The binder covered a mostly helical patch on a regulatory LuxR family protein from Umboniibacter, where small polar and nonpolar side chains lay between charged ones. Each effect reported here rests on a computed assessment of a modelled interface, so neither structures nor outcomes were measured.

Target sequence: MGHSRISTLICSNSALMAQGISVAIDALFNQVSNVCLTPHYENQRPTIAAYPLVIIDSGSDFCDKIMEELNRTKTNRTTIFIIGEQWAIEPEFPFHAIERDIELKRFEEVIRHVVSAKYDVRERPADLTKMQEEVVHLVVQGMVNKEIARQLAISEATVRTHLTAIYRRLRVKNRTEAAVVAREYFIAHGH

Starting design, a 65-residue minibinder: SSRKEELREIMLELYEAVGPKKVYEDFERALDNGASVQYLEDFASDILEVYSEKYPQVAYLQNLV

Predicted structure:
Amino acid sequence: MGHSRISTLICSNSALMAQGISVAIDALFNQVSNVCLTPHYENQRPTIAAYPLVIIDSGSDFCDKIMEELNRTKTNRTTIFIIGEQWAIEPEFPFHAIERDIELKRFEEVIRHVVSAKYDVRERPADLTKMQEEVVHLVVQGMVNKEIARQLAISEATVRTHLTAIYRRLRVKNRTEAAVVAREYFIAHGH
Amino acid sequence: SSRKEELREIMLELYEAVGPKKVYEDFERALDNGASVQYLEDFASDILEVYSEKYPQVAYLQNLV
């Protein structure tokens, strides 16, 4: 039923960087409401501490002013990440540090870990490829790997590899959970 | 086509590095039987998603699919 959403404020001197962070957050969670605060922000400036999640791309006068505002604000309802540790105005609030050269997959893992622990947010399940849909459809019909391999004219080793990828995308631990989640997936995608 | 041959080269490089013989044979059979580019891309993507995590030295191959 319904997907959790989390309001995220992304602060950066670079609109491109802010957009890149926004896309990464959107990929993690269904129906995420992101606002990018940059020097050329055209809307009424948001109240930063009103956001449950704030991500600051450090290393600019613009973001130093953001940190100064946060130093004067009660932040106990806000989870704050700072990318890089480059500031003229030292943060006096609790935050999670992220290395500037962090890999995207690791960035996603760090955000997911902290956010899932603090907010009841369901991660967005990845769409399955057509190949994965074919394999998992046969699982839902109750076929064992040998039967699936025969049906698709591939080896059982290849079936197991496809299933491993499917389990990861559906965020399930085993075949039984996969069958349950796959039925919901097919309903949601018009099967 | 040129894309199908690129995918063959990627899967061959994976096989030579970490040896999933049955998986490579299945890929090559599908290619020889005229499977579509999309089918072969999906196949390679699934395999590389799993093998890139298990064997970081071949993870760069995932970017080519």
């Amino acid at each position: 039923m319904g997907h959790s959403r989390i309001s995220t404020l992304i602060c950066s001197n670079s609109a491109l960087m802010a957009q890149g962070i926004s896309v990464a957050i959107d990929a993690l969670f269904n129906q995420v409401s992101n606002v990018c605060l940059t020097p050329h922000y055209e809307n009424q400036r948001p109240t930063i501490a009103a956001y449950p999640l704030v991500i600051i791309d450090s290393g600019s006068d613009f973001c130093d002013k953001i940190m100064e505002e946060l130093n004067r604000t009660k932040t106990n309802r806000t989870t704050i990440f700072i990318i890089g540790e480059q500031w003229a105005i030292e943060p006096e609030f609790p935050f999670h540090a992220i290395e500037r050269d962090i890999e995207l997959k690791r960035f996603e893992e760090v955000i997911r870990h902290v956010v899932s622990a603090k907010y009841d947010v369901r991660e967005r399940p990845a769409d399955l490829t057509k190949m994965q849909e074919e394999v998992v459809h046969l699982v839902v019909q109750g076929m064992v790997n040998k039967e699936i391999a025969r049906q698709l004219a591939i080896s059982e080793a290849t079936v197991r590899t496809h299933l491993t990828a499917i389990y990861r995308r559906l965020r399930v631990k085993n075949r039984t959970e996969a069958a349950v989640v796959a039925r919901e997936y097919f309903i949601a995608h018009g099967h | 086509s040129s894309r199908k041959e690129e995918l063959r080269e990627i899967m061959l490089e994976l096989y030579e590095a970490v040896g999933p013989k049955k998986v490579y044979e299945d890929f090559e059979r599908a290619l020889d039987n005229g499977a579509s580019v999309q089918y072969l891309e999906d196949f390679a993507s699934d395999i590389l998603e799993v093998y890139s995590e298990k064997y970081p030295q071949v993870a760069y191959l995932q970017n080519l699919v």

The binder's second helix placed K22 and D26 against the target's loop around S155. Its third helix, from Y39 to E53, ran across the target from M131 to R168 and R169.

The first variant changed Y to R at position 39 and E to D at position 49, both in the third helix. Once these edits were made, the predicted interaction was strengthened. R39 kept the tyrosine's contact with target M131 and added a salt bridge to E134. The shorter D49 traded a salt bridge with target R169 for one with R168, plus a backbone hydrogen bond. Either edit could have supplied the gain, and both entered the working design.

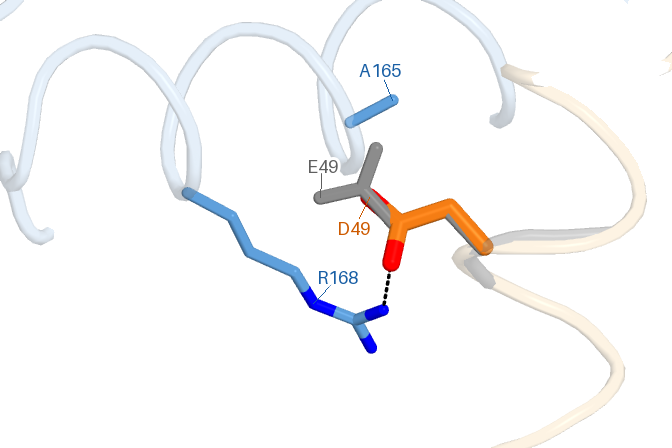
E to D at position 49 near target A165 and R168, with the old binder laid onto the new pose (old side chain gray, new one orange, target residues blue). Throughout, dashed lines are the polar contacts of just the one model drawn; the discussion ignores those that don't recur across predictions.

The next variant paired D to E at position 26 with Q to W at position 57, which tended to worsen predicted binding greatly. No reliable pose emerged. D26 had hydrogen-bonded to target S155 and T158, whereas Q57 sat in a loop without steady target contact. Lengthening the acid may have upset those bonds, though the tryptophan could also have contributed. Neither edit was kept.

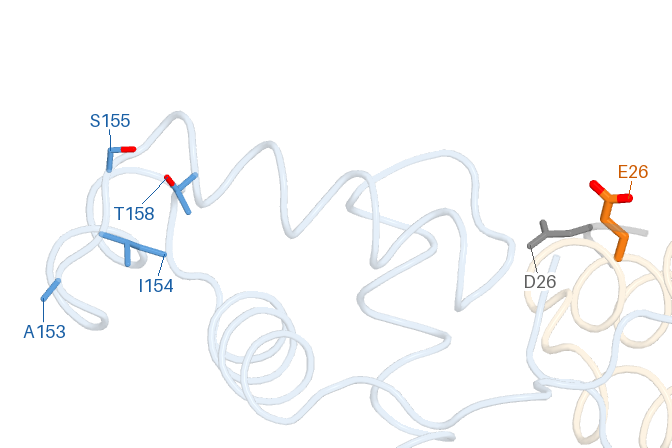
D to E at position 26, with target A153, I154, S155 and T158.

For this binder, V to A at position 50 hindered modelled binding. In the third helix, valine had nestled against target T161, T164 and A165, but alanine reached only T164. The smaller side chain probably left this patch underfilled, and valine stayed.

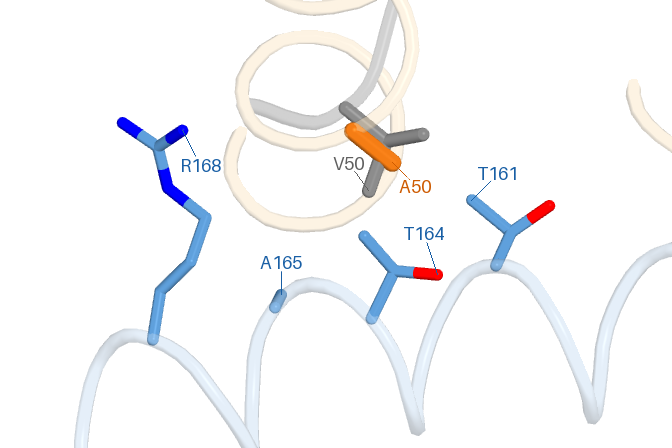
V to A at position 50, with target T161, T164, A165 and R168.

With R to M at position 39 and D to L at position 46, affinity was expected to fall sharply. The model could not place the binder with confidence. Methionine lacked the charge to pair with target E134, and leucine could not reproduce the hydrogen bonds from D46, midway along the third helix, to target Q132 and H162. Either loss might have mattered, and both edits were dropped.

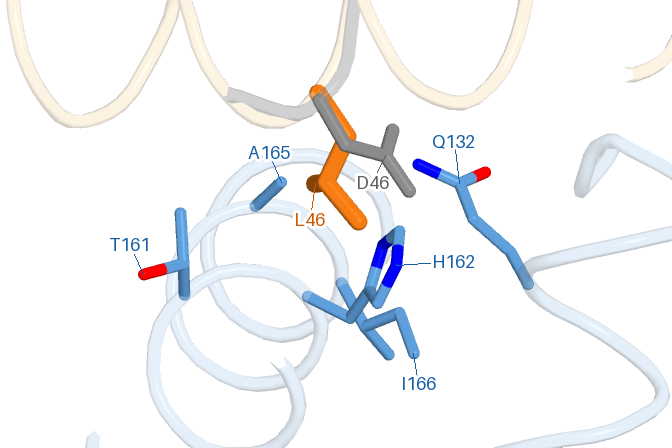
D to L at position 46, laid onto the earlier pose, with target Q132, T161, H162, A165 and I166.

Under V to S at position 50 and P to D at position 56, the modelled interface became much weaker. The pose was uncertain. Serine offered less nonpolar surface to the patch valine had covered, while replacing P56, which had no steady target contact, may have altered its loop. The pair was discarded.

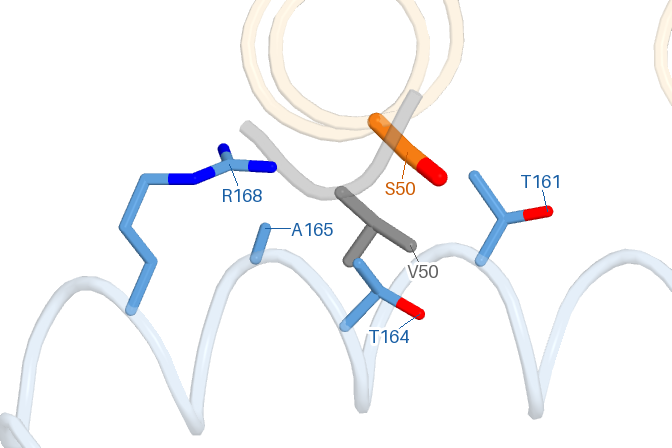
V to S at position 50, with target T161, T164, A165 and R168.

With E to K at position 53, the modelled complex seemed about as tightly bound. This third-helix edit replaced a salt bridge to target R168 with a nearby like charge, so the contacts did not explain the even result. The working design kept E53.

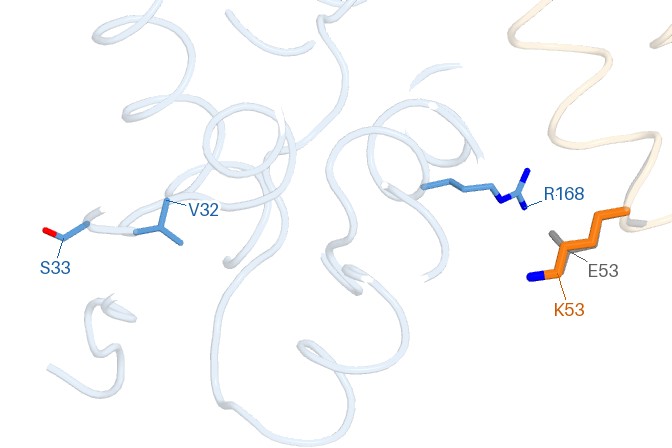
E to K at position 53, with target V32, S33 and R168.

Once K was changed to E at position 22, the predicted interaction grew stronger. Lysine had rested on target S155, and glutamate touched both S155 and A157. No salt bridge appeared, so a closer fit of the second helix was a plausible reason. E22 joined the working design.

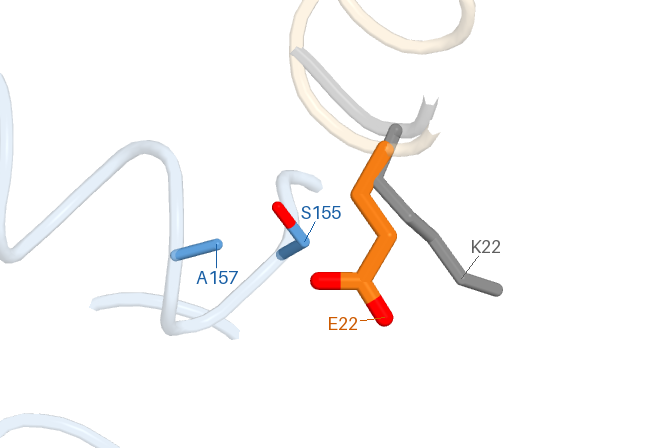
K to E at position 22, with target S155 and A157.

Another variant combined R to Y at position 39 with D to F at position 42, which tended to weaken computed binding severely. Y39 still met target M131 but lost the salt bridge to E134. F42, a turn along the helix, added M131 to the aspartate's contact with T129. The extra packing apparently did not offset the lost charges or added bulk, whose effects could not be separated. Neither edit was adopted.

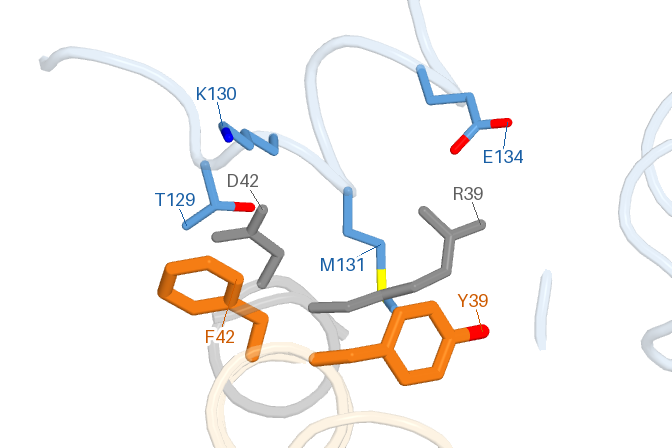
D to F at position 42 and R to Y at position 39, with target T129, K130, M131 and E134.

For this binder, D to E at position 46 greatly hindered predicted binding. No dependable pose remained. The charge was unchanged, which suggested that bonding to target Q132 and H162 depended on the aspartate's exact reach. D46 was retained.

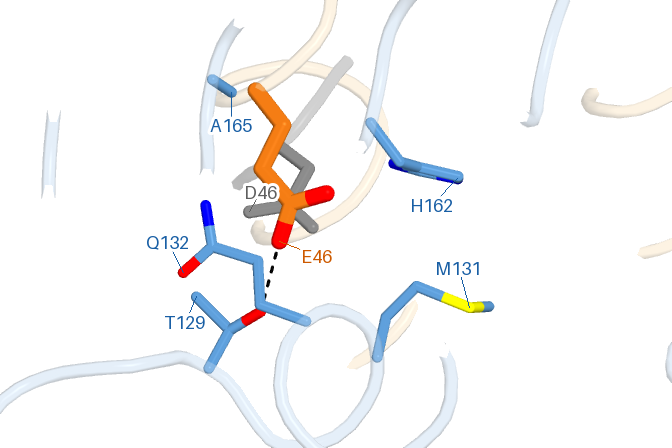
D to E at position 46, with target T129, M131, Q132, H162 and A165.

Given D to Q at position 46 and A to S at position 59, predicted affinity decreased steeply. Again the binder's placement was unresolved. A59, in the fourth helix, had made no steady target contact. Glutamine was both longer than aspartate and neutral, making it the likelier cause, although it was not tested alone. Both edits were set aside.

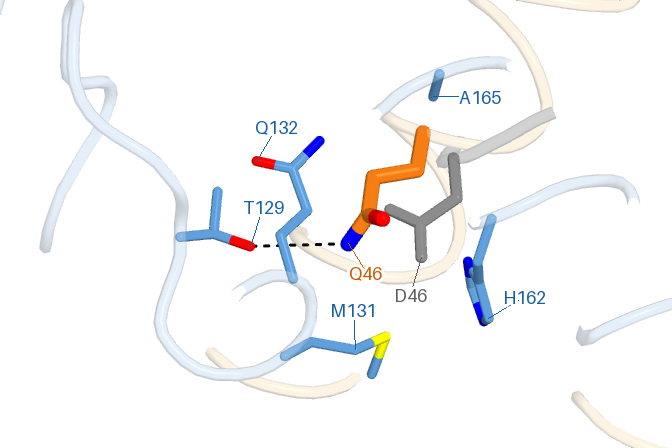
D to Q at position 46, with target T129, M131, Q132, H162 and A165.

Under D to E at position 26 and D to F at position 49, the computed interface became far weaker. E26 preserved the hydrogen bonds to target S155 and T158, but in a shifted pose, where binder Y51 left target T161 and binder N63 bonded to the backbone of target A50. F49 lay against target A165 and R168 without the former salt bridge or backbone hydrogen bond. Either the longer acid or the lost pairing could have been responsible, and the working design was unchanged.

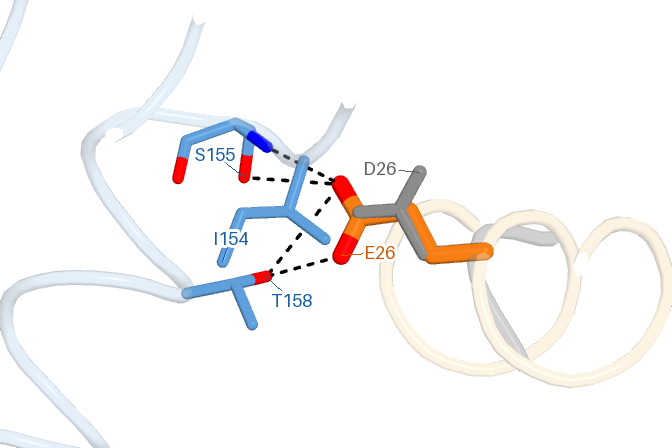
D to E at position 26, with the old binder laid onto the new pose and target I154, S155 and T158.

With L to K at position 12 and F to M at position 43, the modelled complex seemed more tightly bound. Position 12, in the first helix, had no steady target contact before or after. F43 had leaned on target M131 and T158, whereas M43 met H162. The pose shifted, bringing binder V23 onto target A157 and binder D26 against T158, while binder Y51 left T161. Flexible methionine may have let the helices settle closer, but an indirect effect of K12 remained possible. Both edits were carried forward.

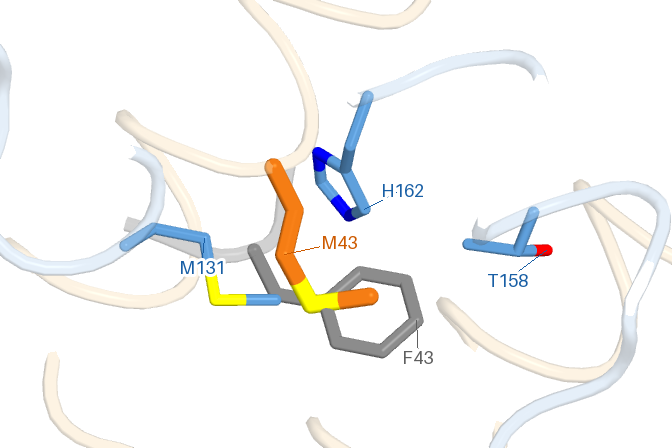
F to M at position 43, with target M131, T158 and H162.

Once V was changed to Y at position 50 and Q to F at position 57, the predicted interaction was badly undermined. Y50 touched target T161 and T164 but not A165, and F57 made no steady contact. Binder D26, D42 and D49 also lost contacts. The tyrosine may have been too bulky for the patch, though its effect was not isolated. Neither edit was kept.

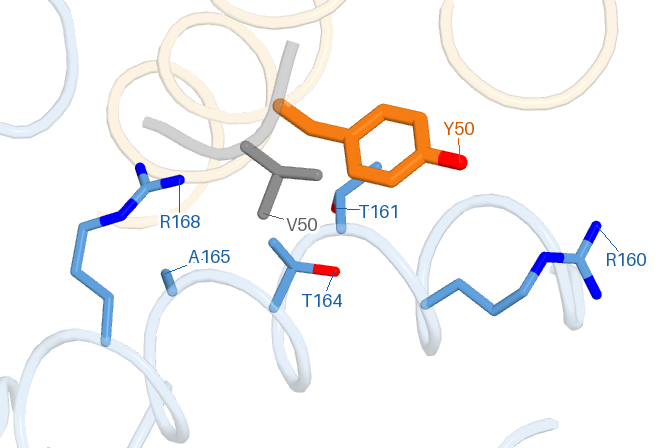
V to Y at position 50, with target R160, T161, T164, A165 and R168.

A further variant made D to T at position 46, which tended to worsen modelled binding considerably. Threonine still hydrogen-bonded to target Q132, but lost the bond to H162 and the contact with A165. Binder M43 gained target M131 as binder D42 lost it. A lone hydroxyl apparently could not do the carboxylate's job, so D46 stayed.

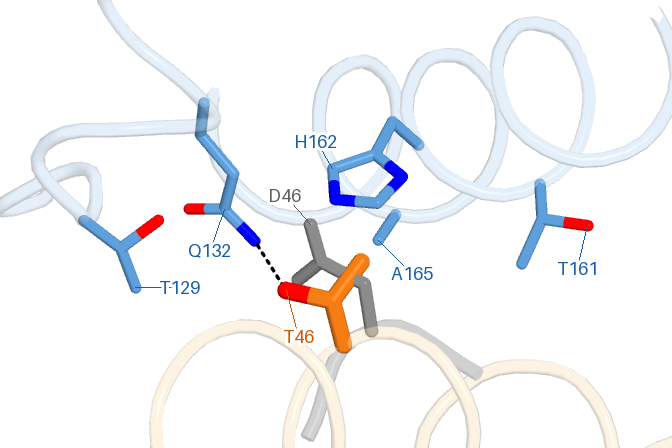
D to T at position 46, with target T129, Q132, T161, H162 and A165.

For this binder, V to T at position 50 strongly hindered computed binding. Despite its similar shape, threonine retained only target T161. The pose shifted, and binder E22, D26 and D42 lost some packing. A hydroxyl in place of a methyl probably suited this patch poorly, and valine was retained.

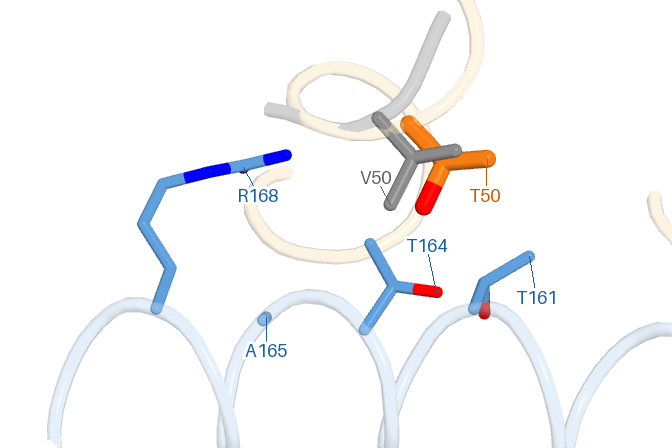
V to T at position 50, with target T161, T164, A165 and R168.

When D to T at position 46 came with Q to E at position 57, expected affinity dropped sharply. T46 again lacked the hydrogen bond to target H162, and E57 had no steady contact. Binder D49 gained a salt bridge to target R169, but the threonine alone had already produced a large predicted loss and was probably sufficient here. The variant was not adopted.

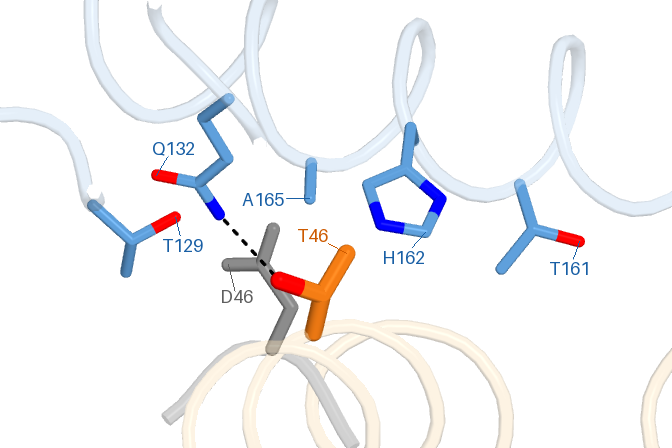
D to T at position 46, with target T129, Q132, T161, H162 and A165.

The best design overall carried K12, E22, R39, M43 and D49. It had a confidently modelled interface and was predicted to bind far better than the start.

Final design: SSRKEELREIMKELYEAVGPKEVYEDFERALDNGASVQRLEDMASDILDVYSEKYPQVAYLQNLV

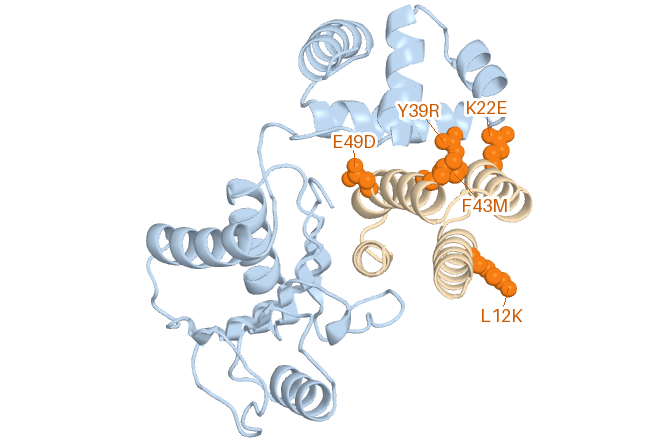
The final complex, with the target pale blue, the binder pale orange and side chains differing from the start as orange spheres.

The predictions favored a binder with aspartate at position 46, bonding to target Q132 and H162, and valine at position 50, covering target T161, T164 and A165. Longer or uncharged replacements at 46 were disfavored, as were smaller, polar or bulky ones at 50. Aspartate at 26, facing target S155 and T158, was also preferred, although glutamate there was only tried alongside other edits.

Around this core, the predictions favored glutamate over lysine at 22, beside target S155 and A157. With the caveat that each arrived in a paired edit, they also favored arginine at 39 opposite target E134, methionine at 43 against H162, and aspartate at 49 opposite R168. Position 53 tolerated a charge reversal, whereas variants that traded the charges at 39, 42 or 49 for aromatic rings were best avoided.